This site poses a problem of mixed chemistry: greasy side chains that favor burial lie beside charged groups and backbone that need polar partners. The target is a cytoplasmic protein from Salmonella enterica, and the binder is a nanobody, numbered sequentially along its chain. Nothing here is measured; all structures and binding effects are model predictions.

Target: MIVENAPRFTHLESLFIGDMESEDCEISWIKQGDYSRLYAALPNLKELIIKGASDLRLGAIHHEKLEHLEIISGGIPSNVLAELQNAQLPALKTLKLFLGVEEYGFDGSLDDVMALASKDLFPQLTHLGLMNSEEQDDIARRVLESNILPQLNVLELSCGTLTDNGAEALLEHKDRIAHLETLDLHHHYLTPEMQEKLKATLPINLNLSEALEPDDYDGDIYMNAMYTE

Starting binder: EVQLVESGGGLVQPGGSLRLSCAASGYIDDIIGMGWYRQAPGKGREFVAAIDFVDITNYADSVKGRFTISRDNSKNTVYLQMNSLRAEDTAVYYCAALPNTREGEFYWGQGTQVTVSS

Modelled complex:
């Protein structure tokens, strides 16, 4: 009667794939191999969150019900960006990418990243996070030109090195973002003056928590993305 | 809460074989992978082998071709078949289970000793 547990994963709606962080846990214990079989094996999946992207291969991404895709990494490799650019995710509502830094494996171009800000790729997307980048100011400028921005309710440009330069672009193009329910900029290097200017100017929910100041070592200025490993 | 019980360790001569078992009990509905780590005296814990919920396996380079991970039909028990054992395989072997959570913290067994000695 009751080996009913064997196909238990076919009901699964949320999947979290992570690595062990405090040991020498290699992320490869889940990441070896092609995940293309995942999508067919979990037809009811609505949420996929992946932490760690070293050696990650998403494969041919096709899923009819997936609504939330999130990748948390100290450095997302360009092969993953390319796989996302070819994805077939007609139900996707949320895409969150912690892009990371070159030192820890990010090797995509800004163009590779911004290709994902496409209403043709993600016709149902309402929440876009392009986050955790050392190019955060440039991402802010480029997203203002994207064809997906008008359909978004939430934009995250958080966890990276956002400065007053990126925030000035947001102010200059405030009409492009006035429809947002939330603009999330948490973990940033904005001056207090810029923070007050954004609050006074933008009529939207604005997350400015986790303000940071650059480190100064003998005249060398350092700013860090939130997830660098 | 998940409990992991290892068995099958022991003393074996070089070139010999052992089969480790790990039975999971408790709240196992959210376990998406199981595997083995080992810790030799004075060293850190190192990855040995893992099997996930879609039967993708992974092995440390040091054990490829000698060790095989598998699981039973219920997927509550994983096995590590260890062949061609060497002295450097001497360690405490720990079962690990990965829950389907955003934090990704493993459950750990108590460990079983494997000693390879002539």
């Amino acid at each position: 009667m009751i080996v009913e547990n064997a196909p238990r994963f076919t009901h699964l709606e949320s999947l979290f794939i992570g690595d062990m962080e405090s040991e020498d846990c290699e992320i490869s214990w889940i990441k070896q191999g092609d995940y293309s079989r995942l999508y067919a094996a979990l037809p009811n999946l609505k949420e996929l969150i992946i932490k760690g992207a070293s050696d990650l291969r998403l494969g041919a991404i096709h899923h009819e019900k997936l609504e939330h895709l999130e990748i948390i990494s100290g450095g997302i490799p360009s092969n993953v960006l390319a796989e996302l650019q070819n994805a077939q995710l007609p139900a996707l509502k949320t895409l969150k990418l912690f892009l990371g830094v070159e030192e820890y494996g990010f090797d995509g171009s800004l163009d590779d990243v911004m290709a994902l800000a496409s209403k043709d790729l993600f016709p149902q997307l309402t929440h876009l996070g392009l986050m955790n980048s050392e190019e955060q100011d440039d991402i802010a400028r480029r997203v203002l030109e994207s064809n997906i921005l008008p359909q978004l309710n939430v934009l995250e440009l958080s966890c990276g090195t956002l400065t007053d330069n990126g925030a000035e672009a947001l102010l200059e193009h405030k009409d492009r973002i006035a429809h947002l329910e939330t603009l999330d900029l948490h973990h940033h290097y904005l001056t207090p003056e810029m923070q007050e200017k954004l609050k006074a100017t933008l009529p939207i929910n604005l997350n400015l928590s986790e303000a940071l100041e650059p480190d100064d070592y003998d005249g060398d200025i350092y700013m860090n993305a939130m997830y660098t490993e | 809460e998940v409990q992991l019980v290892e068995s099958g360790g022991g003393l074996v001569q070089p070139g010999g074989s052992l089969r480790l078992s790990c039975a999971a009990s408790g709240y196992i509905d959210d376990i998406i992978g199981m595997g083995w780590y080992r810790q030799a005296p004075g060293k850190g814990r190192e990855f040995v082998a893992a099997i996930d919920f879609v039967d993708i396996t992974n092995y440390a380079d040091s054990v490829k071709g000698r060790f095989t991970i598998s699981r039973d039909n219920s997927k509550n028990t994983v096995y590590l078949q260890m062949n061609s054992l060497r002295a450097e395989d001497t360690a405490v072997y720990y079962c690990a289970a990965l829950p389907n959570t955003r934090e990704g913290e493993f459950y750990w067994g108590q460990g079983t000793q494997v000693t390879v000695s002539s």

At the outset, the binder's Phe53 in CDR2 rests against the target's Phe9, Leu15, Leu38 and Leu42, while CDR3 reaches the strand from Ser14 to Phe16.

## Design 1

Replacing valine 54 with leucine in CDR2 is predicted to make the binder bind better. Valine offers a backbone hydrogen bond to the target's Arg37; leucine packs against helical Leu38, probably thanks to its longer reach. The binder's Phe53 gives up Leu38, Phe47 and Ala50 leave the target's Trp29, and Phe106 gains the target's Asp19. This becomes the parent sequence.

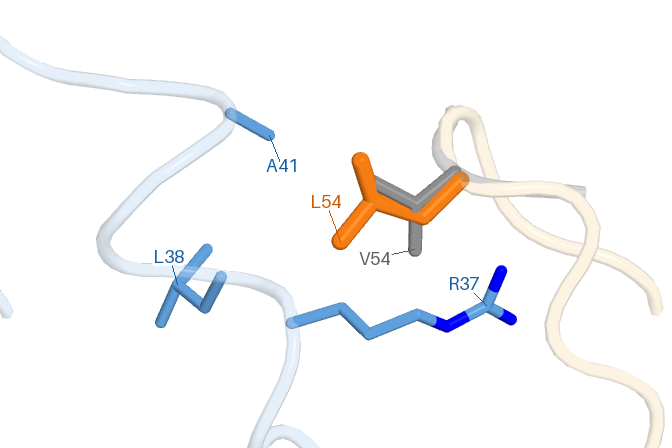
Valine 54 to leucine near Arg37, Leu38 and Ala41, with the old side chain gray, the new one orange and target residues blue. Throughout, dashed lines are the polar contacts of just the one model drawn; some don't hold up in repeat predictions, and the text doesn't count them.

## Design 2

The model suggests that asparagine 100 to glycine with phenylalanine 106 to leucine, both in CDR3, lowers affinity. Asn100 hydrogen-bonds to the target backbone at Ser14 and Phe16 and lies against Leu15; glycine keeps only a backbone bond to Phe16. Position 106 moves from the target's Asp19 and Met20 to Trp29 as the pose shifts. Losing the amide may be costly, but neither replacement is isolated.

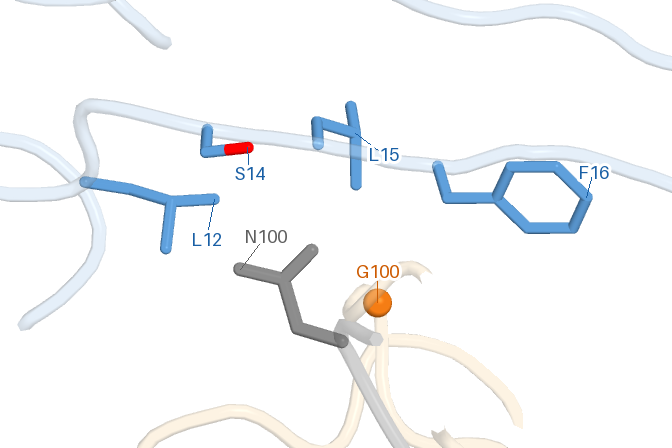
Asparagine 100 to glycine beside the target's Ser14, Leu15 and Phe16.

## Design 3

Introduce threonine 101 to phenylalanine in CDR3, and predicted binding declines. Both residues merely graze the target's Phe16, so the ring adds no useful packing, and the binder's Phe106 loses touch with the target's Asp19.

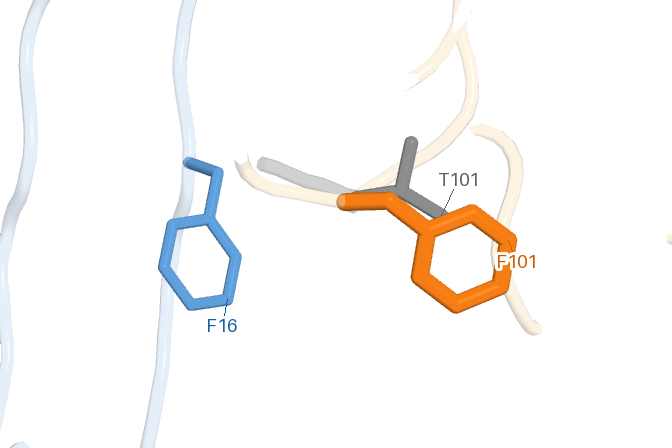
Threonine 101 to phenylalanine near the target's Phe16.

## Design 4

Against the parent sequence, asparagine 58 to glycine in CDR2 is computed to be about equivalent. Asparagine skims the target loop from Lys31 to Gly33, and glycine skims only Gln32. The side chain appears to contribute little in this pose, and the parent sequence stands.

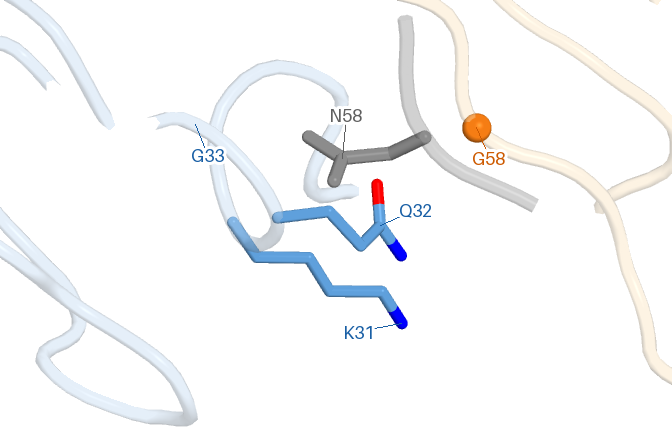
Asparagine 58 to glycine by the target's Lys31, Gln32 and Gly33.

## Design 5

Isoleucine 28 to leucine in CDR1, with phenylalanine 53 to tyrosine, makes the binder bind worse in the prediction. In the parent sequence, Ile28 brushes the target's Arg8, and Phe53 contacts Phe9, Leu15 and Leu42. The variant has no reliable placement. A hydroxyl might sit poorly in that oily patch, though either replacement could be responsible.

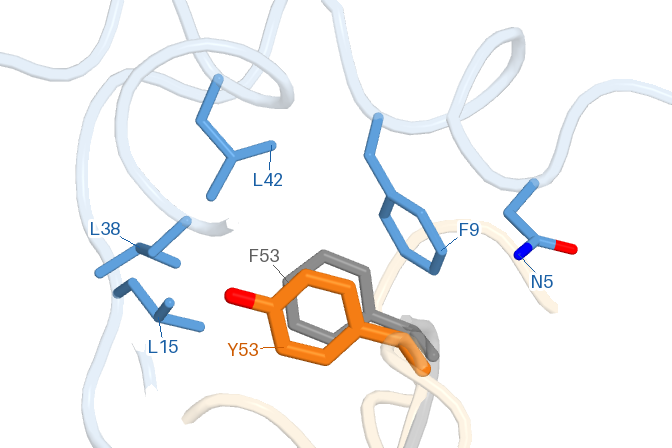
Phenylalanine 53 to tyrosine among the target's Phe9, Leu15, Leu38 and Leu42.

## Design 6

With phenylalanine 53 to leucine and phenylalanine 106 to lysine, the model puts affinity far higher than before. Leu53 keeps the target's Phe9 and Leu15 while releasing Leu42. Where Phe106 lay against the target's Asp19 and Met20, lysine forms salt bridges with Asp19, Glu21 and Asp24, plus a backbone hydrogen bond to Glu21.

The pose shifts, pairing the binder's Asp61 with the target's Lys31 and bringing Asp52 against the target's Tyr35. A positive charge in an acidic loop is a plausible explanation, although the replacements are not tested separately. Both enter the parent sequence.

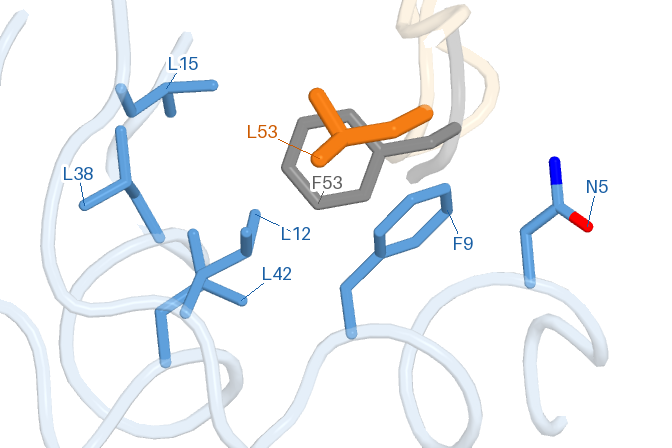
Phenylalanine 53 to leucine near the target's Phe9, Leu15 and Leu42.

## Design 7

Combine isoleucine 32 to proline in CDR1 with leucine 53 to glycine, and expected binding falls steeply. Both original side chains cover the target's Leu15, and Leu53 also meets Phe9. The model cannot place the variant with confidence. The pair probably strips hydrophobic cover from this patch and may also distort the loops.

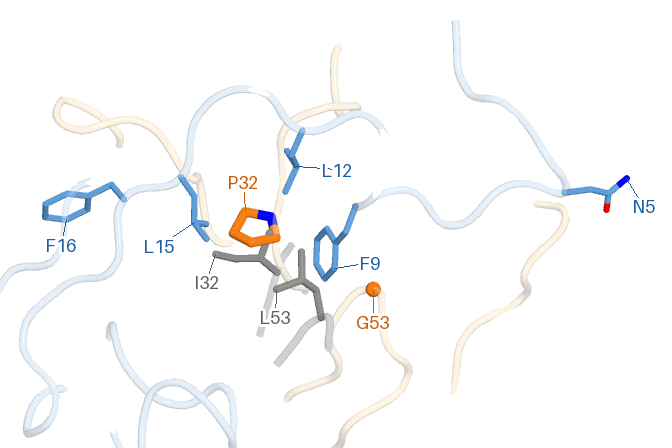
Leucine 53 to glycine and isoleucine 32 to proline around the target's Phe9 and Leu15.

## Design 8

Threonine 101 to methionine plus glycine 104 to arginine, both in CDR3, is predicted to be much weaker than the parent sequence. Thr101 lightly touches the target's Phe16 and Met20; methionine grazes only Phe16. Gly104 skirts the target's Met20 and Glu21, but arginine finds no stable partner. In the shifted pose, the binder's Ile32 leaves Leu15 and Asp52 leaves Tyr35, and new contacts elsewhere apparently do not compensate.

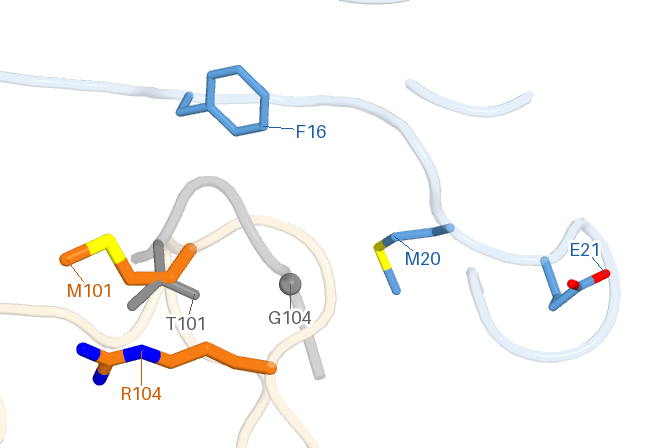
Threonine 101 to methionine and glycine 104 to arginine near the target's Phe16, Met20 and Glu21.

## Design 9

Asparagine 100 to glutamate with arginine 102 to glutamine makes modelled binding far worse. In the parent sequence, Asn100 bonds to the target's strand backbone, while Arg102, also in CDR3, lies on Phe16 and pairs with Glu70. No dependable pose emerges for the variant. Adding a negative charge and removing a positive one likely suits this acidic surface poorly.

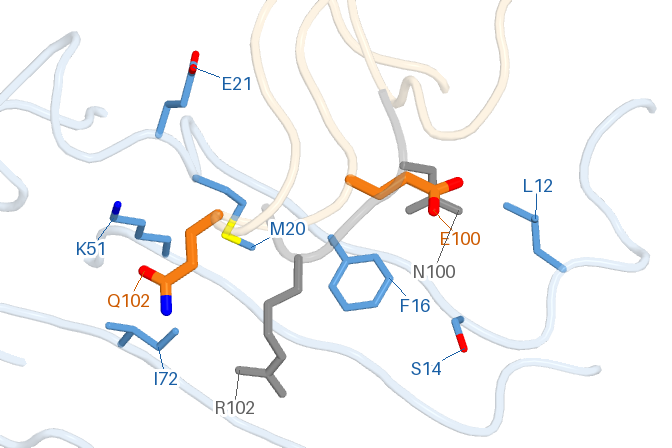
Arginine 102 to glutamine and asparagine 100 to glutamate, laid onto the earlier pose near the target's Ser14, Phe16 and Glu21.

## Design 10

The model indicates that glycine 104 to lysine leaves affinity lower. Glycine's faint contact with the target's Met20 and Glu21 gives way to no persistent contact, and the binder docks differently. As with arginine, nearby acid yields no salt bridge; perhaps the loop needs glycine's small size or flexibility.

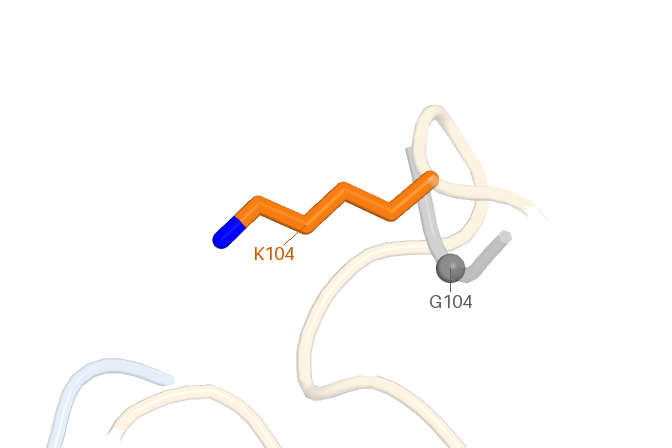
Glycine 104 to lysine, with the old binder laid onto the new pose and no target residue close enough to draw.

## Design 11

Change threonine 101 to valine, and the prediction is a large decline in binding. Light contact with the target's Phe16 and Met20 becomes light contact with Phe16 and Gly18. The pose shifts, and the binder's Asp52 and Leu54 lose the target's Tyr35. Valine is close to threonine in shape, and every replacement tried here removes the hydroxyl, so that group may support the loop. The contacts alone do not explain the size of the loss.

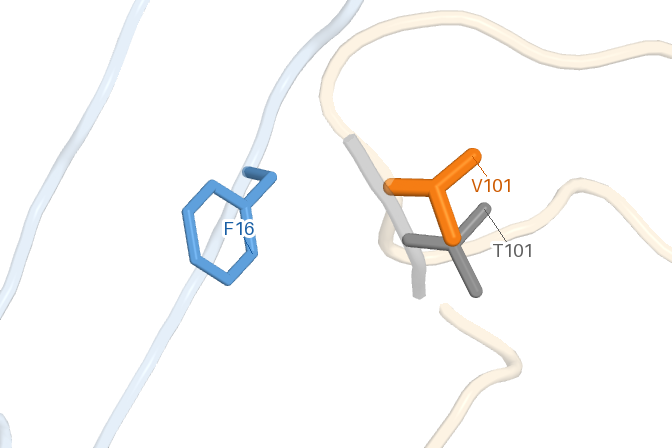
Threonine 101 to valine beside the target's Phe16.

## Design 12

Relative to the parent sequence, tyrosine 59 to glutamine in CDR2 with arginine 102 to leucine is computed to be far weaker. Position 59 loses its marginal contact with the target's Lys31. Position 102 trades Phe16 and the Glu70 salt bridge for packing on Asp19 and Met20 in a different pose. Arginine may be an anchor, though it is never replaced alone.

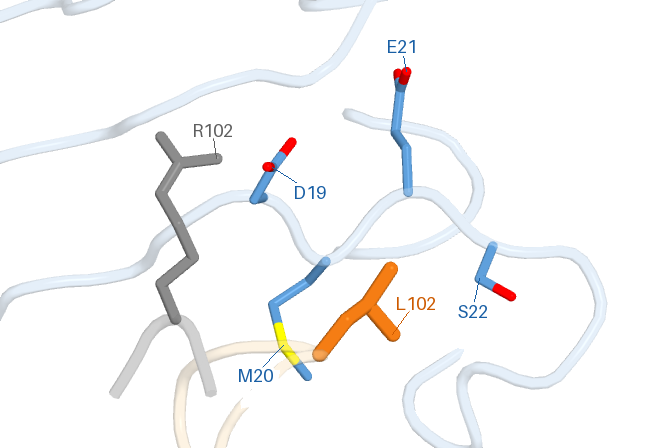
Arginine 102 to leucine near the target's Asp19, Met20 and Glu21, with the old binder laid onto the new pose.

## Design 13

Aspartate 52 to tyrosine in CDR2, with proline 99 to arginine in CDR3, is predicted to make the binder bind far better. Asp52 touches and hydrogen-bonds to the target's Tyr35; tyrosine instead packs on Ile17 and bonds to the Gly18 backbone, a setting that suits a ring with a polar tip. Neither residue at 99 holds a lasting target contact.

As the pose shifts, the binder's Ile31 and Met34 reach the target's Ile2, Ile32 gains Phe9, and Glu105 leaves the like-charged Glu21. Arg99 could help through loop shape or overall charge, so the credit remains shared. Both replacements join the parent sequence.

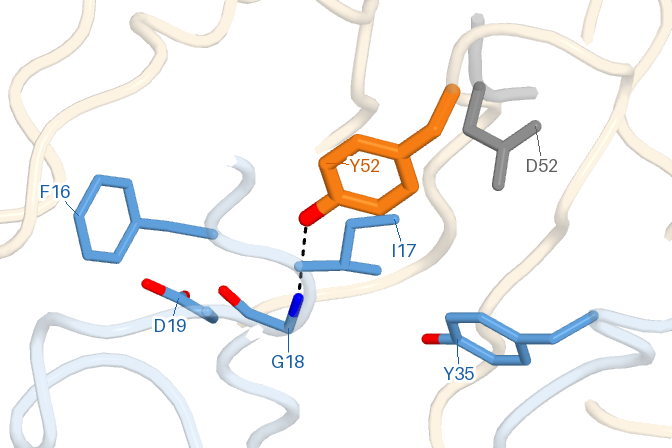
Aspartate 52 to tyrosine near the target's Ile17, Gly18 and Tyr35.

## Design 14

According to the model, aspartate 29 to phenylalanine in CDR1 leaves affinity far lower. Aspartate has no consistent target contact, whereas the ring settles against the target's Arg8. The pose shifts, and CDR1 loses its packing on the target's Ile2 and Phe9, which probably outweighs the gain.

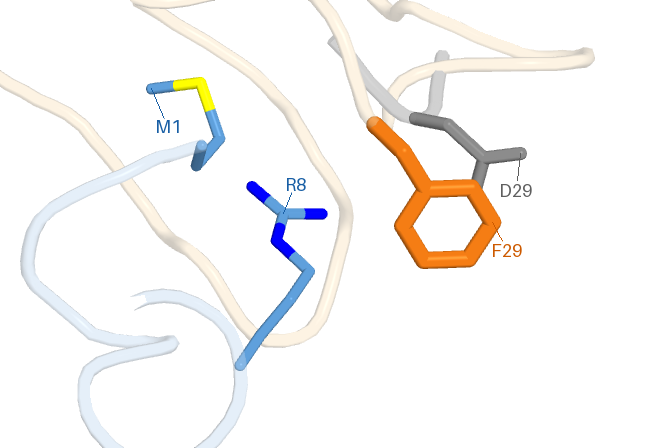
Aspartate 29 to phenylalanine near the target's Met1 and Arg8.

## Design 15

Introduce isoleucine 56 to leucine in CDR2, and predicted binding hardly shifts. Both isomers contact the target's Ile17 and Tyr35, with leucine adding Gly33 and Asp34. The binder's Leu54 gains packing on Arg37 while Leu53 loses Leu15, apparently an even trade. Isoleucine stays.

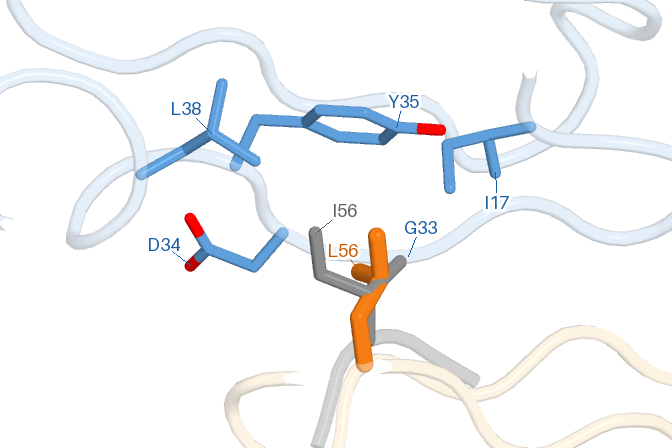
Isoleucine 56 to leucine among the target's Ile17, Gly33, Asp34 and Tyr35.

## What the predictions favor

Design 13 is the best overall, with a confidently modelled interface and much stronger predicted binding than the start. It carries Tyr52, Leu53, Leu54, Arg99 and Lys106.

Final binder: EVQLVESGGGLVQPGGSLRLSCAASGYIDDIIGMGWYRQAPGKGREFVAAIYLLDITNYADSVKGRFTISRDNSKNTVYLQMNSLRAEDTAVYYCAALRNTREGEKYWGQGTQVTVSS

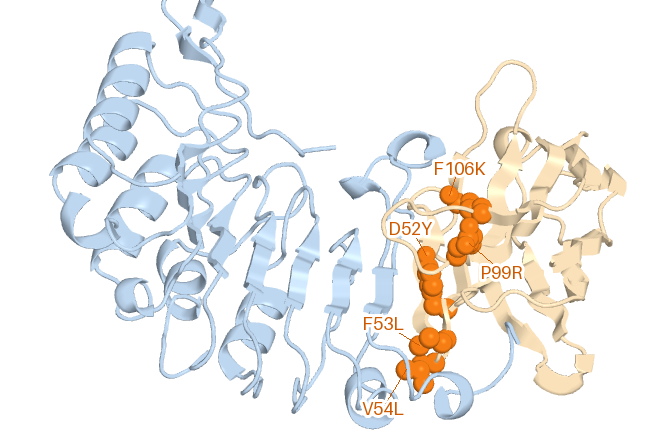
The final complex, with the target pale blue, the binder pale orange and side chains that differ from the start as orange spheres.

The predictions favor aliphatic side chains at binder positions 32 and 53 over the target's Phe9 and Leu15, and leucine at 54 against Leu38. The binder's Ile31 and Met34 cover the target's Ile2, and either isoleucine or leucine serves at 56. Polar groups belong where they have partners: the binder's Tyr52 and Asn100 at the target backbone, Arg102 at Glu47 and Glu70, and Lys106 at Asp19, Glu21 and Asp24. Support for several of these comes only from paired replacements or modelled contacts.

The predictions disfavor hydrophobic replacements for the binder's Thr101, long basic side chains at 104 and phenylalanine at 29, as well as designs that strip the hydrophobic patch or give up Asn100 or Arg102.